Mutations in a minibinder against a DUF4296 domain-containing protein

The binder covered a helical surface of a DUF4296 domain-containing protein from Ignavibacteriota, where aromatic and aliphatic side chains lay among charged, mostly acidic ones. All structures and binding outcomes here were computed, and none was measured.

Target: MKPARKISLVFILLFIFNFCSDKYEVEKNRLAHTYVDLLVVEDLYKDTDSLLNKRAKVFEKYSLTEELYDSAYKRMTFNIEEWDNFFELANTYLDSLKAIEKESEQKKR

Starting binder: MSLVEELREKYGVSPEAIEYLLKEAIRNEMSPREVARLIIELVRGASEEVREVAREALAAYAKLEIRRMRRRRR

Co-folded model of the target and the binder:
Amino acid sequence: MKPARKISLVFILLFIFNFCSDKYEVEKNRLAHTYVDLLVVEDLYKDTDSLLNKRAKVFEKYSLTEELYDSAYKRMTFNIEEWDNFFELANTYLDSLKAIEKESEQKKR
Amino acid sequence: MSLVEELREKYGVSPEAIEYLLKEAIRNEMSPREVARLIIELVRGASEEVREVAREALAAYAKLEIRRMRRRRR
């Protein structure tokens, strides 16, 4: 015998959980690009004020806040398969940046 | 036997194994893509603390590649 009240409670809990998840989800590709761009900025800018300003520009570029980025990145690393996929995306983007820079150097001849 | 299997056998899934792998990767100038796959395989099933060390190692290695790319100016 299946009481209707138990079914309703399970449905309500699933509904609430889905709303919370959707609100904080960040595209993995967007995360990977943000990650690489932050590494580049951290290598380019050594003084605190320039670094903070350029980091803010990266977050703005990808429509993220630092808090949302940090949370999404940390959650993603709980799952090894998603973590591996994230680095495939990040390294693909890094490879494309290297290719663009190499091509630019040849054209400047 | 793969390098990851050797490290897991010798050091276990530990920060020491990650450090050894990173040093070997730097010495052999491995691509960030290959290093990421090896470190992620090495720490499969690891604690959060060990995975945090792995995240830091991968970030450090990617920064090294970015520096190599930028240091070609003379």

Mutations were always in the binder. Each design was built on and compared with the reference, the best design so far, initially the starting binder.

1. The first design changed proline 32 to serine in helix 3, and leucine 58 to valine, alanine 59 to aspartate and arginine 67 to threonine in helix 4. Pro32 and Ala59 had grazed the target, Leu58 had packed on target Phe87, and Arg67 had paired with target Asp43. A weaker binder was expected. No reliable pose emerged, leaving the cause open.

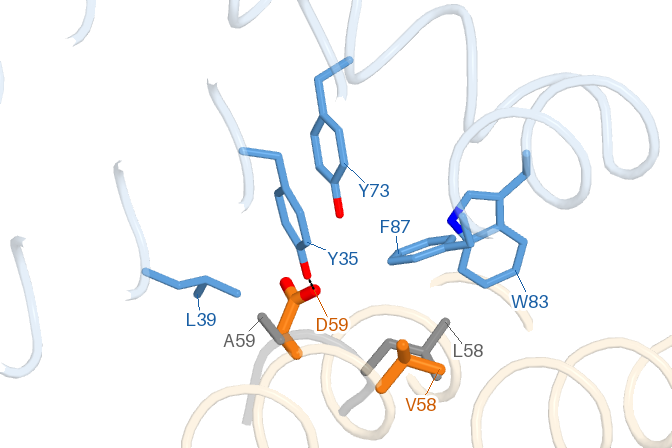
Leucine 58 to valine and alanine 59 to aspartate near target Tyr35, Leu39 and Phe87, with old side chains gray, new ones orange and target residues blue. In every panel, a dashed line is a polar contact in that particular model; the discussion ignores those that don't recur across predictions.

2. Arginine 33 to isoleucine, isoleucine 40 to histidine, arginine 44 to phenylalanine and methionine 69 to glutamine came together. Arg33 had formed salt bridges with target Glu88 and Asp95, Ile40 had packed on target Trp83 and Asp84, Arg44 had brushed target Ile80, and Met69 had rested on target Lys98. The set was expected to hurt greatly. Its placement was uncertain, but lost charge pairing may have contributed.

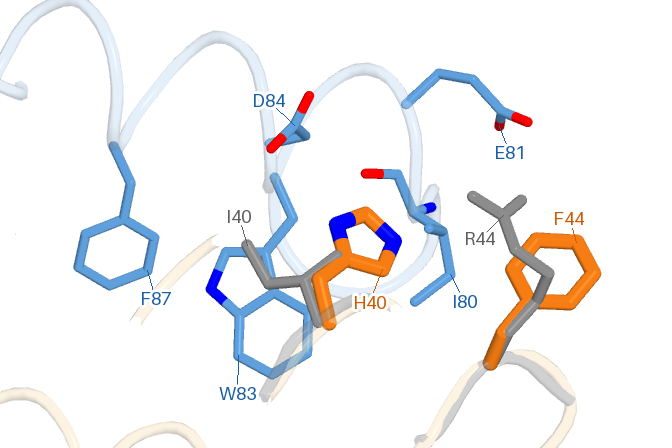
Isoleucine 40 to histidine and arginine 44 to phenylalanine, overlaid on the reference pose near target Ile80, Trp83 and Asp84.

3. Valine 13 to glutamine, in a loop, joined glutamate 19 to tyrosine and isoleucine 26 to valine in helix 2. None had steadily touched the target. The design was expected to bind more weakly and had no dependable pose, which the contacts did not explain.

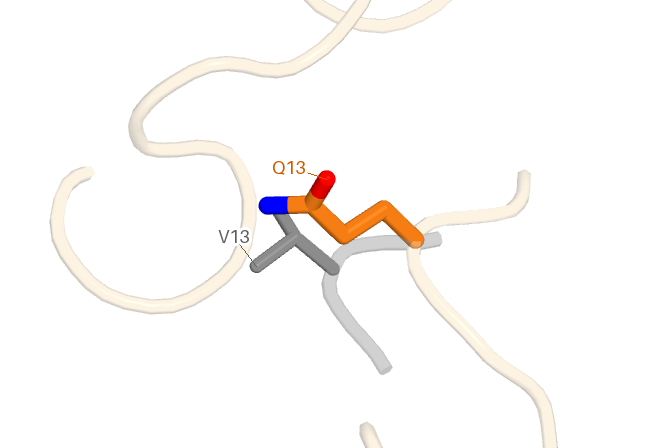
Valine 13 to glutamine, with no target residue close enough to draw.

4. This design combined isoleucine 18 to valine, away from the interface, with glutamate 65 to methionine and isoleucine 66 to leucine in helix 4. Glu65 had paired with target Lys98, and Ile66 had packed against target Leu39, Val40, Asp43 and Leu94. The mutations were expected to hurt. The pose was unresolved, though methionine could not have kept the salt bridge.

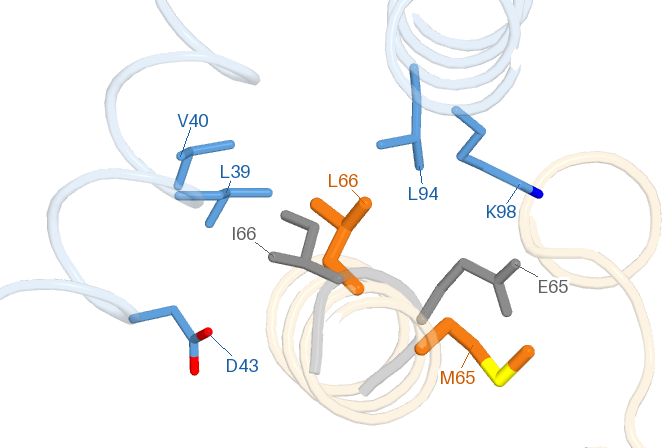
Isoleucine 66 to leucine and glutamate 65 to methionine, overlaid on the reference pose near target Leu39, Leu94 and Lys98.

5. Arginine 70 to isoleucine, late in helix 4, replaced a residue that paired with target Asp43 and packed on target Leu44. Weaker binding was expected, with no trustworthy pose. Isoleucine perhaps packed too poorly here to repay the lost salt bridge.

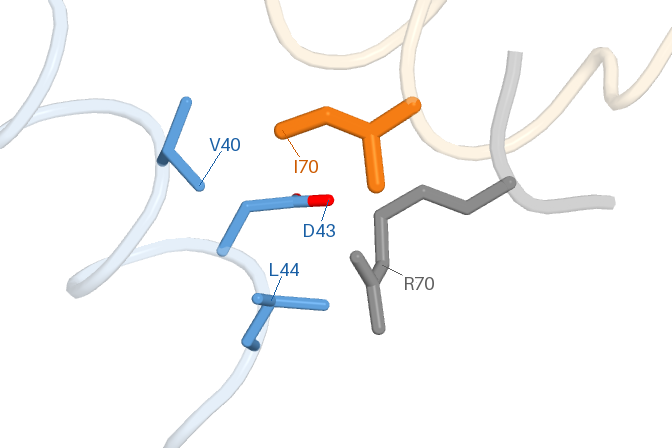
Arginine 70 to isoleucine near target Val40, Asp43 and Leu44.

6. Isoleucine 66 to arginine altered the helix 4 residue seated among target Leu39, Val40, Asp43 and Leu94. This was expected to be a much weaker binder. It could not be placed confidently, but a long, charged side chain probably suited this largely hydrophobic patch badly.

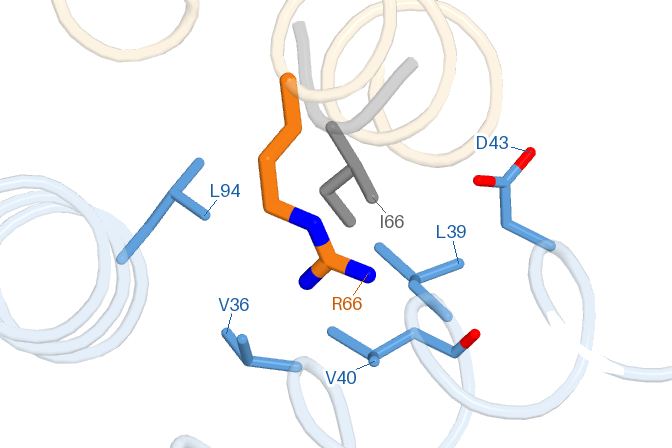
Isoleucine 66 to arginine, overlaid on the reference pose near target Leu39, Val40 and Leu94.

7. Alanine 25 to glycine, outside the interface, accompanied arginine 67 to tyrosine and arginine 70 to tryptophan. Both arginines had paired with target Asp43. Together the mutations were expected to hurt badly, and no firm pose was found. Lost charge, added bulk or a glycine-loosened helix 2 could have been responsible.

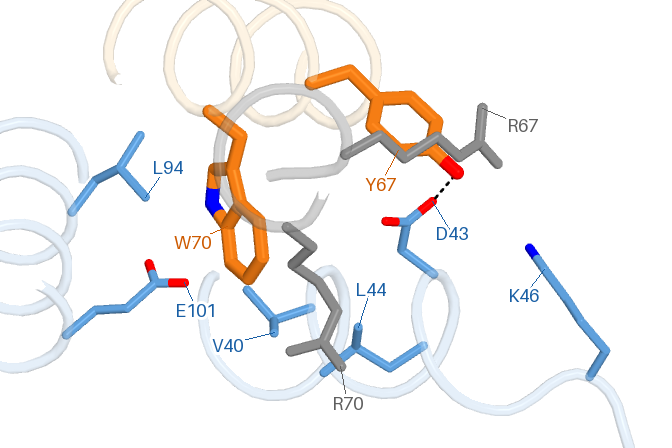
Arginine 67 to tyrosine and arginine 70 to tryptophan near target Asp43, Leu44 and Lys46.

8. Arginine 33 to histidine was paired with arginine 44 to leucine. Arg33 had bridged target Glu88 and Asp95 from helix 3, while Arg44 had skimmed target Ile80 from a loop. The pair was expected to weaken binding. Although the pose was doubtful, a shorter, mostly neutral histidine seemed unlikely to hold both carboxylates.

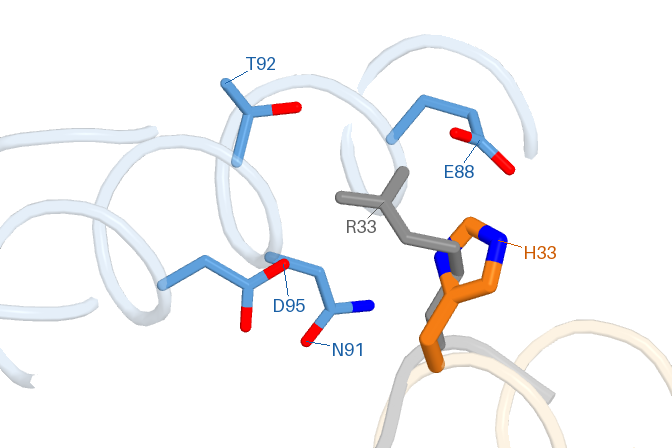
Arginine 33 to histidine, overlaid on the reference pose near target Glu88, Asn91 and Asp95.

9. Glutamate 48 to arginine changed a residue early in helix 4 that had only grazed target Lys74 and Phe78. This was expected to be a much stronger binder, and it became the reference. Arg48 packed on target Phe78, plausibly because arginine's long, flat-tipped side chain suits an aromatic ring. Nearby, binder Arg51 gained a hydrogen bond to the backbone of target Thr77, and binder Ala54 met target Trp83.

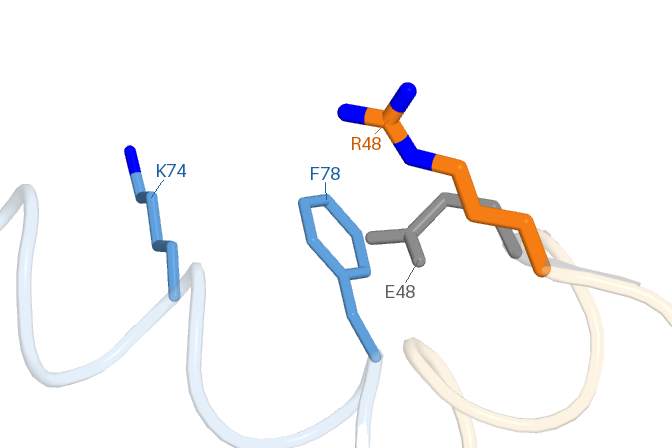
Glutamate 48 to arginine near target Lys74 and Phe78.

10. Helix 4 received arginine 48 to glutamate, arginine 55 to phenylalanine, methionine 69 to arginine and arginine 70 to tyrosine. On the target, Arg48 had touched Phe78; Arg55, Tyr73, Lys74, Thr77 and Trp83; Met69, Lys98; and Arg70, Asp43 and Leu44. A far weaker binder was expected, without a credible pose. Undoing the previous gain probably contributed.

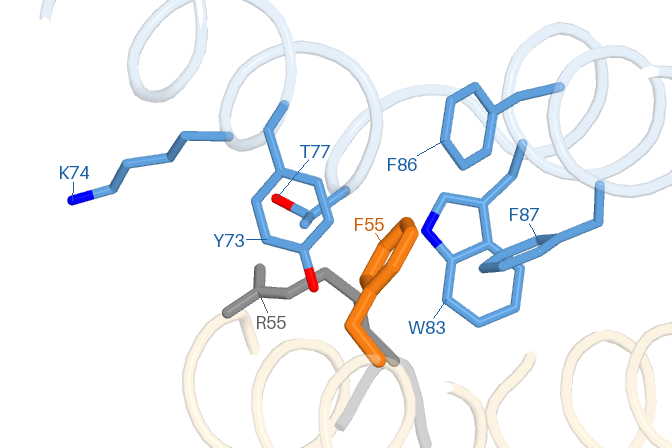
Arginine 55 to phenylalanine near target Tyr73, Thr77 and Trp83.

11. Isoleucine 40 to leucine came with arginine 44 to glutamate, arginine 55 to glutamate and alanine 59 to glutamate. Ile40 and Arg55 had packed around target Trp83, Arg44 had brushed target Ile80, and Ala59 had touched target Tyr35. The combination was expected to hurt severely. Leu40 lost target Ile80 and Phe87, Glu55 lost target Lys74 and Thr77, and Glu59 approached target Glu42. Thinner packing and charge repulsion were likely causes.

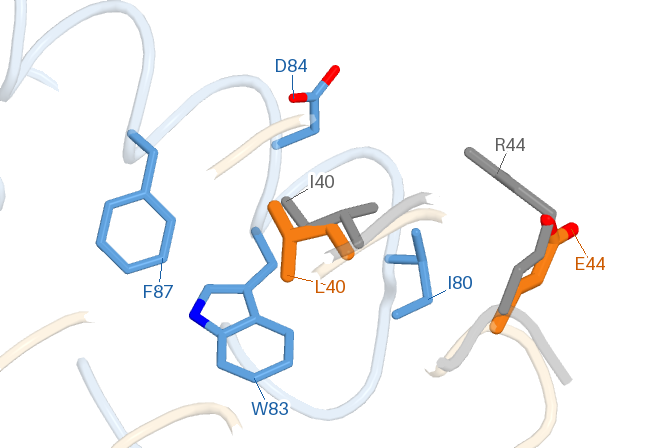
Isoleucine 40 to leucine and arginine 44 to glutamate near target Ile80, Trp83 and Asp84.

12. Arginine 33 to isoleucine was combined with arginine 73 to glutamate, late in helix 4. Arg33 had bonded to target Glu88, Thr92 and Asp95, and Arg73 had lain near the like-charged target Lys108. Much weaker binding was expected. No pose was convincing, but isoleucine could have made none of those polar bonds.

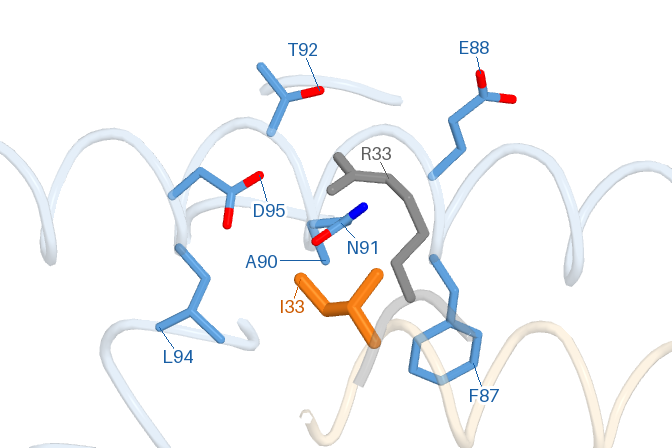
Arginine 33 to isoleucine near target Glu88, Thr92 and Asp95.

13. Arginine 33 to lysine and glutamate 65 to tyrosine replaced the partners of target Glu88 and Asp95, and of target Lys98, respectively. They were expected to hurt greatly. Lys33 kept only Glu88, and Tyr65 offered Lys98 a hydrogen bond instead of a salt bridge. Lysine apparently could not span the site as arginine's forked tip had, although its share of the loss was not isolated.

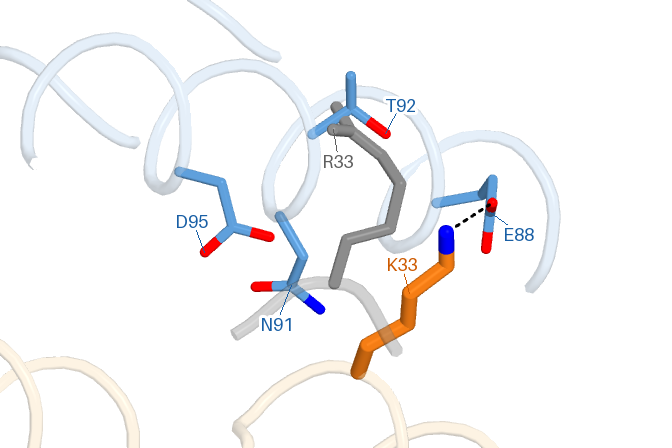
Arginine 33 to lysine near target Glu88, Thr92 and Asp95.

14. Proline 32 to alanine and leucine 58 to isoleucine altered residues that had packed on target Leu94 and Phe87, respectively. The pair was expected to help, and the design became the reference. Ile58 stayed on Phe87, while Ala32 merely brushed target Asn91. The contacts did not explain the gain, though alanine may have suited helix 3 better.

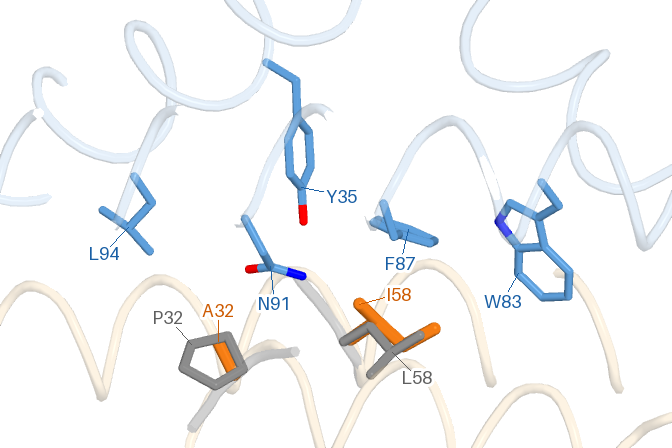
Leucine 58 to isoleucine and proline 32 to alanine near target Phe87, Asn91 and Leu94.

15. Alanine 54 to valine, isoleucine 66 to methionine and arginine 67 to glutamate all fell in helix 4. Ala54 and Arg67 had lightly touched target Trp83 and Asp43, respectively, and Ile66 had filled the patch around target Leu39. The design was expected to be a far weaker binder. Its pose remained unclear, but Glu67 may have repelled Asp43, or methionine may have fitted poorly.

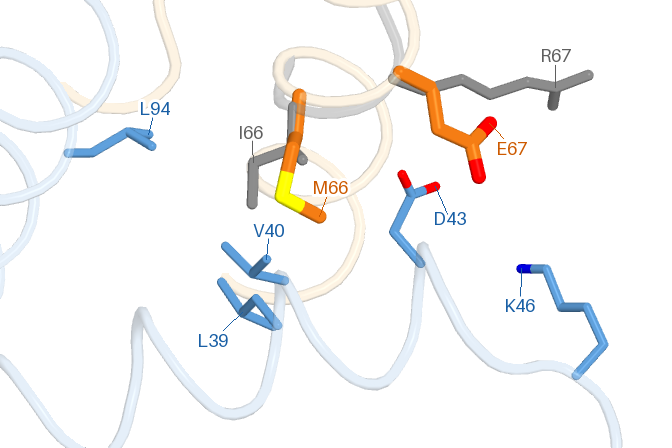
Isoleucine 66 to methionine and arginine 67 to glutamate, overlaid on the reference pose near target Leu39, Val40 and Asp43.

16. Alanine 36 to threonine, in helix 3, joined alanine 59 to threonine and alanine 62 to leucine in helix 4. Ala36 had packed on target Phe87 and Ala59 on target Tyr35, while Ala62 had scarcely reached the target. A stronger binder was expected, and it became the reference. Thr36 hydrogen-bonded to target Asn91, Thr59 hydrogen-bonded to Tyr35, and Leu62 packed on Tyr35 and Phe87. Together they probably filled space the alanines had left empty.

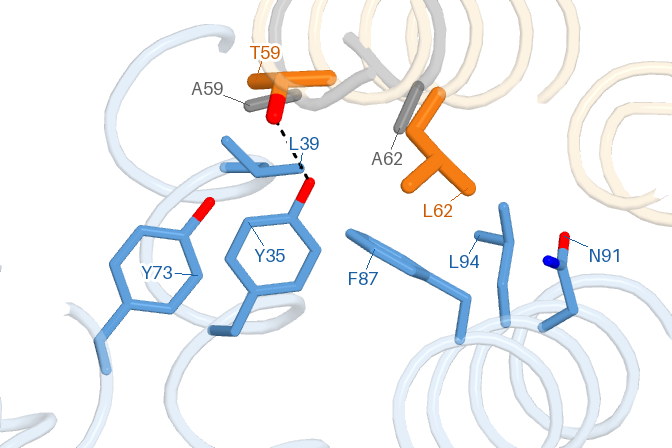
Alanine 59 to threonine and alanine 62 to leucine near target Tyr35, Leu39 and Phe87.

17. This design took isoleucine 58 to valine, arginine 67 to glutamine and arginine 70 to glutamate. Ile58 had packed on target Trp83 and Phe87, Arg67 had grazed target Asp43, and Arg70 had paired with it. The mutations were expected to hurt. The shorter Val58 lost Trp83, and Glu70 set a like charge beside Asp43, both plausible costs.

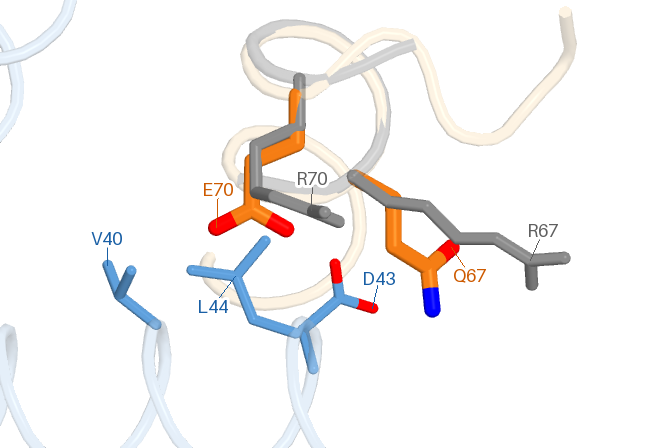
Arginine 70 to glutamate and arginine 67 to glutamine near target Val40, Asp43 and Leu44.

18. Arginine 51 to glutamate, isoleucine 66 to valine, arginine 70 to leucine and arginine 74 to glutamine were made together. Arg51 had packed on target Ile80 and Trp83, Ile66 and Arg70 had sat around target Asp43, and the terminal Arg74 had brushed target Glu105. The design was expected to be a stronger binder and became the reference. Glu51 kept Trp83, Val66 kept its hydrophobic partners, Leu70 packed on target Asp43 and Leu44, and binder Arg44 gained a salt bridge with target Glu81. Compact packing may have offset Arg70's lost salt bridge, but no mutation was isolated.

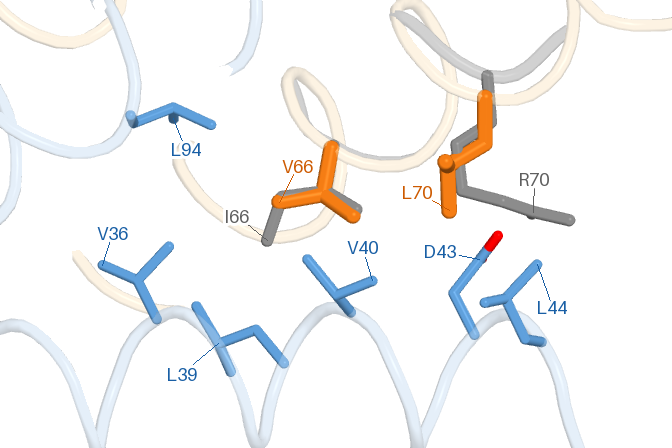
Isoleucine 66 to valine and arginine 70 to leucine near target Leu39, Val40, Asp43 and Leu44.

19. Glutamate 51 to asparagine and glutamate 65 to glutamine modified helix 4. Glu51 had packed on target Trp83, and Glu65 had paired with target Lys98, close to target Asp95. The prediction was for weaker binding. Asn51 kept Trp83, but Gln65 only hydrogen-bonded to Lys98, and binder Val66 and Met69 lost target Leu94. The salt bridge may have mattered more than repulsion from Asp95.

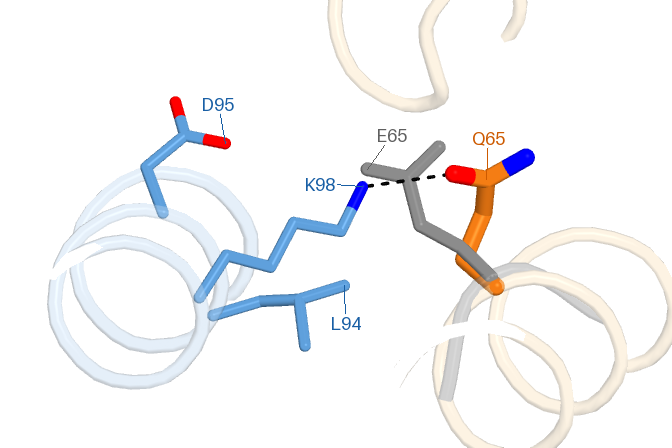
Glutamate 65 to glutamine near target Leu94, Asp95 and Lys98.

Design 18 was the best overall and carried the mutations of designs 9, 14, 16 and 18. It had a confidently modelled interface and was expected to be a much stronger binder than the start.

Final binder: MSLVEELREKYGVSPEAIEYLLKEAIRNEMSAREVTRLIIELVRGASREVEEVAREAITAYLKLEVRRMLRRRQ

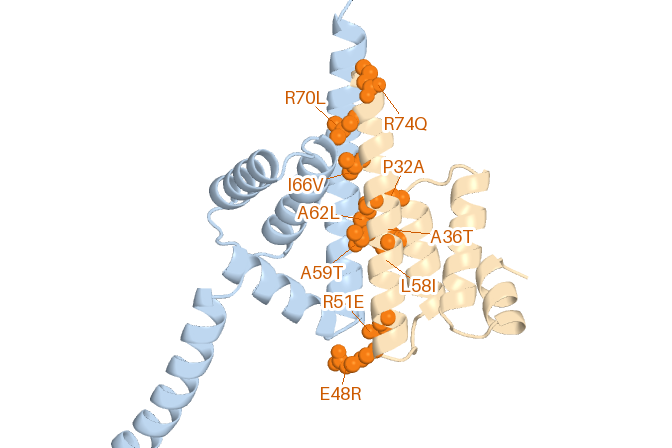
The final complex, with the target pale blue, the binder pale orange and side chains that differed from the start as orange spheres.

The predictions favored a hydrophobic center ringed by matched charges. Binder Ile40, Arg55, Ile58 and Leu62 covered the target's aromatic Trp83, Phe87 and Tyr35, while Val66, Met69 and Leu70 covered its aliphatic patch around Leu39, Val40, Leu44 and Leu94. Small hydroxyl-bearing side chains at binder positions 36 and 59 reached target Asn91 and Tyr35. Binder arginines at 33, 37, 44, 67 and 73 met target carboxylates, and binder Glu65 met target Lys98. Arginine at binder position 48 gave a large predicted gain on its own, although it was not among the final steady contacts.

The predictions disfavored arginine at binder position 66 and isoleucine at 70, each tested alone. On the less certain evidence of combined mutations, they also argued against replacing binder Arg33, Arg55 or Glu65, shortening position 58 to valine, or placing acids at 59, 67 or 70, near target Glu42 and Asp43.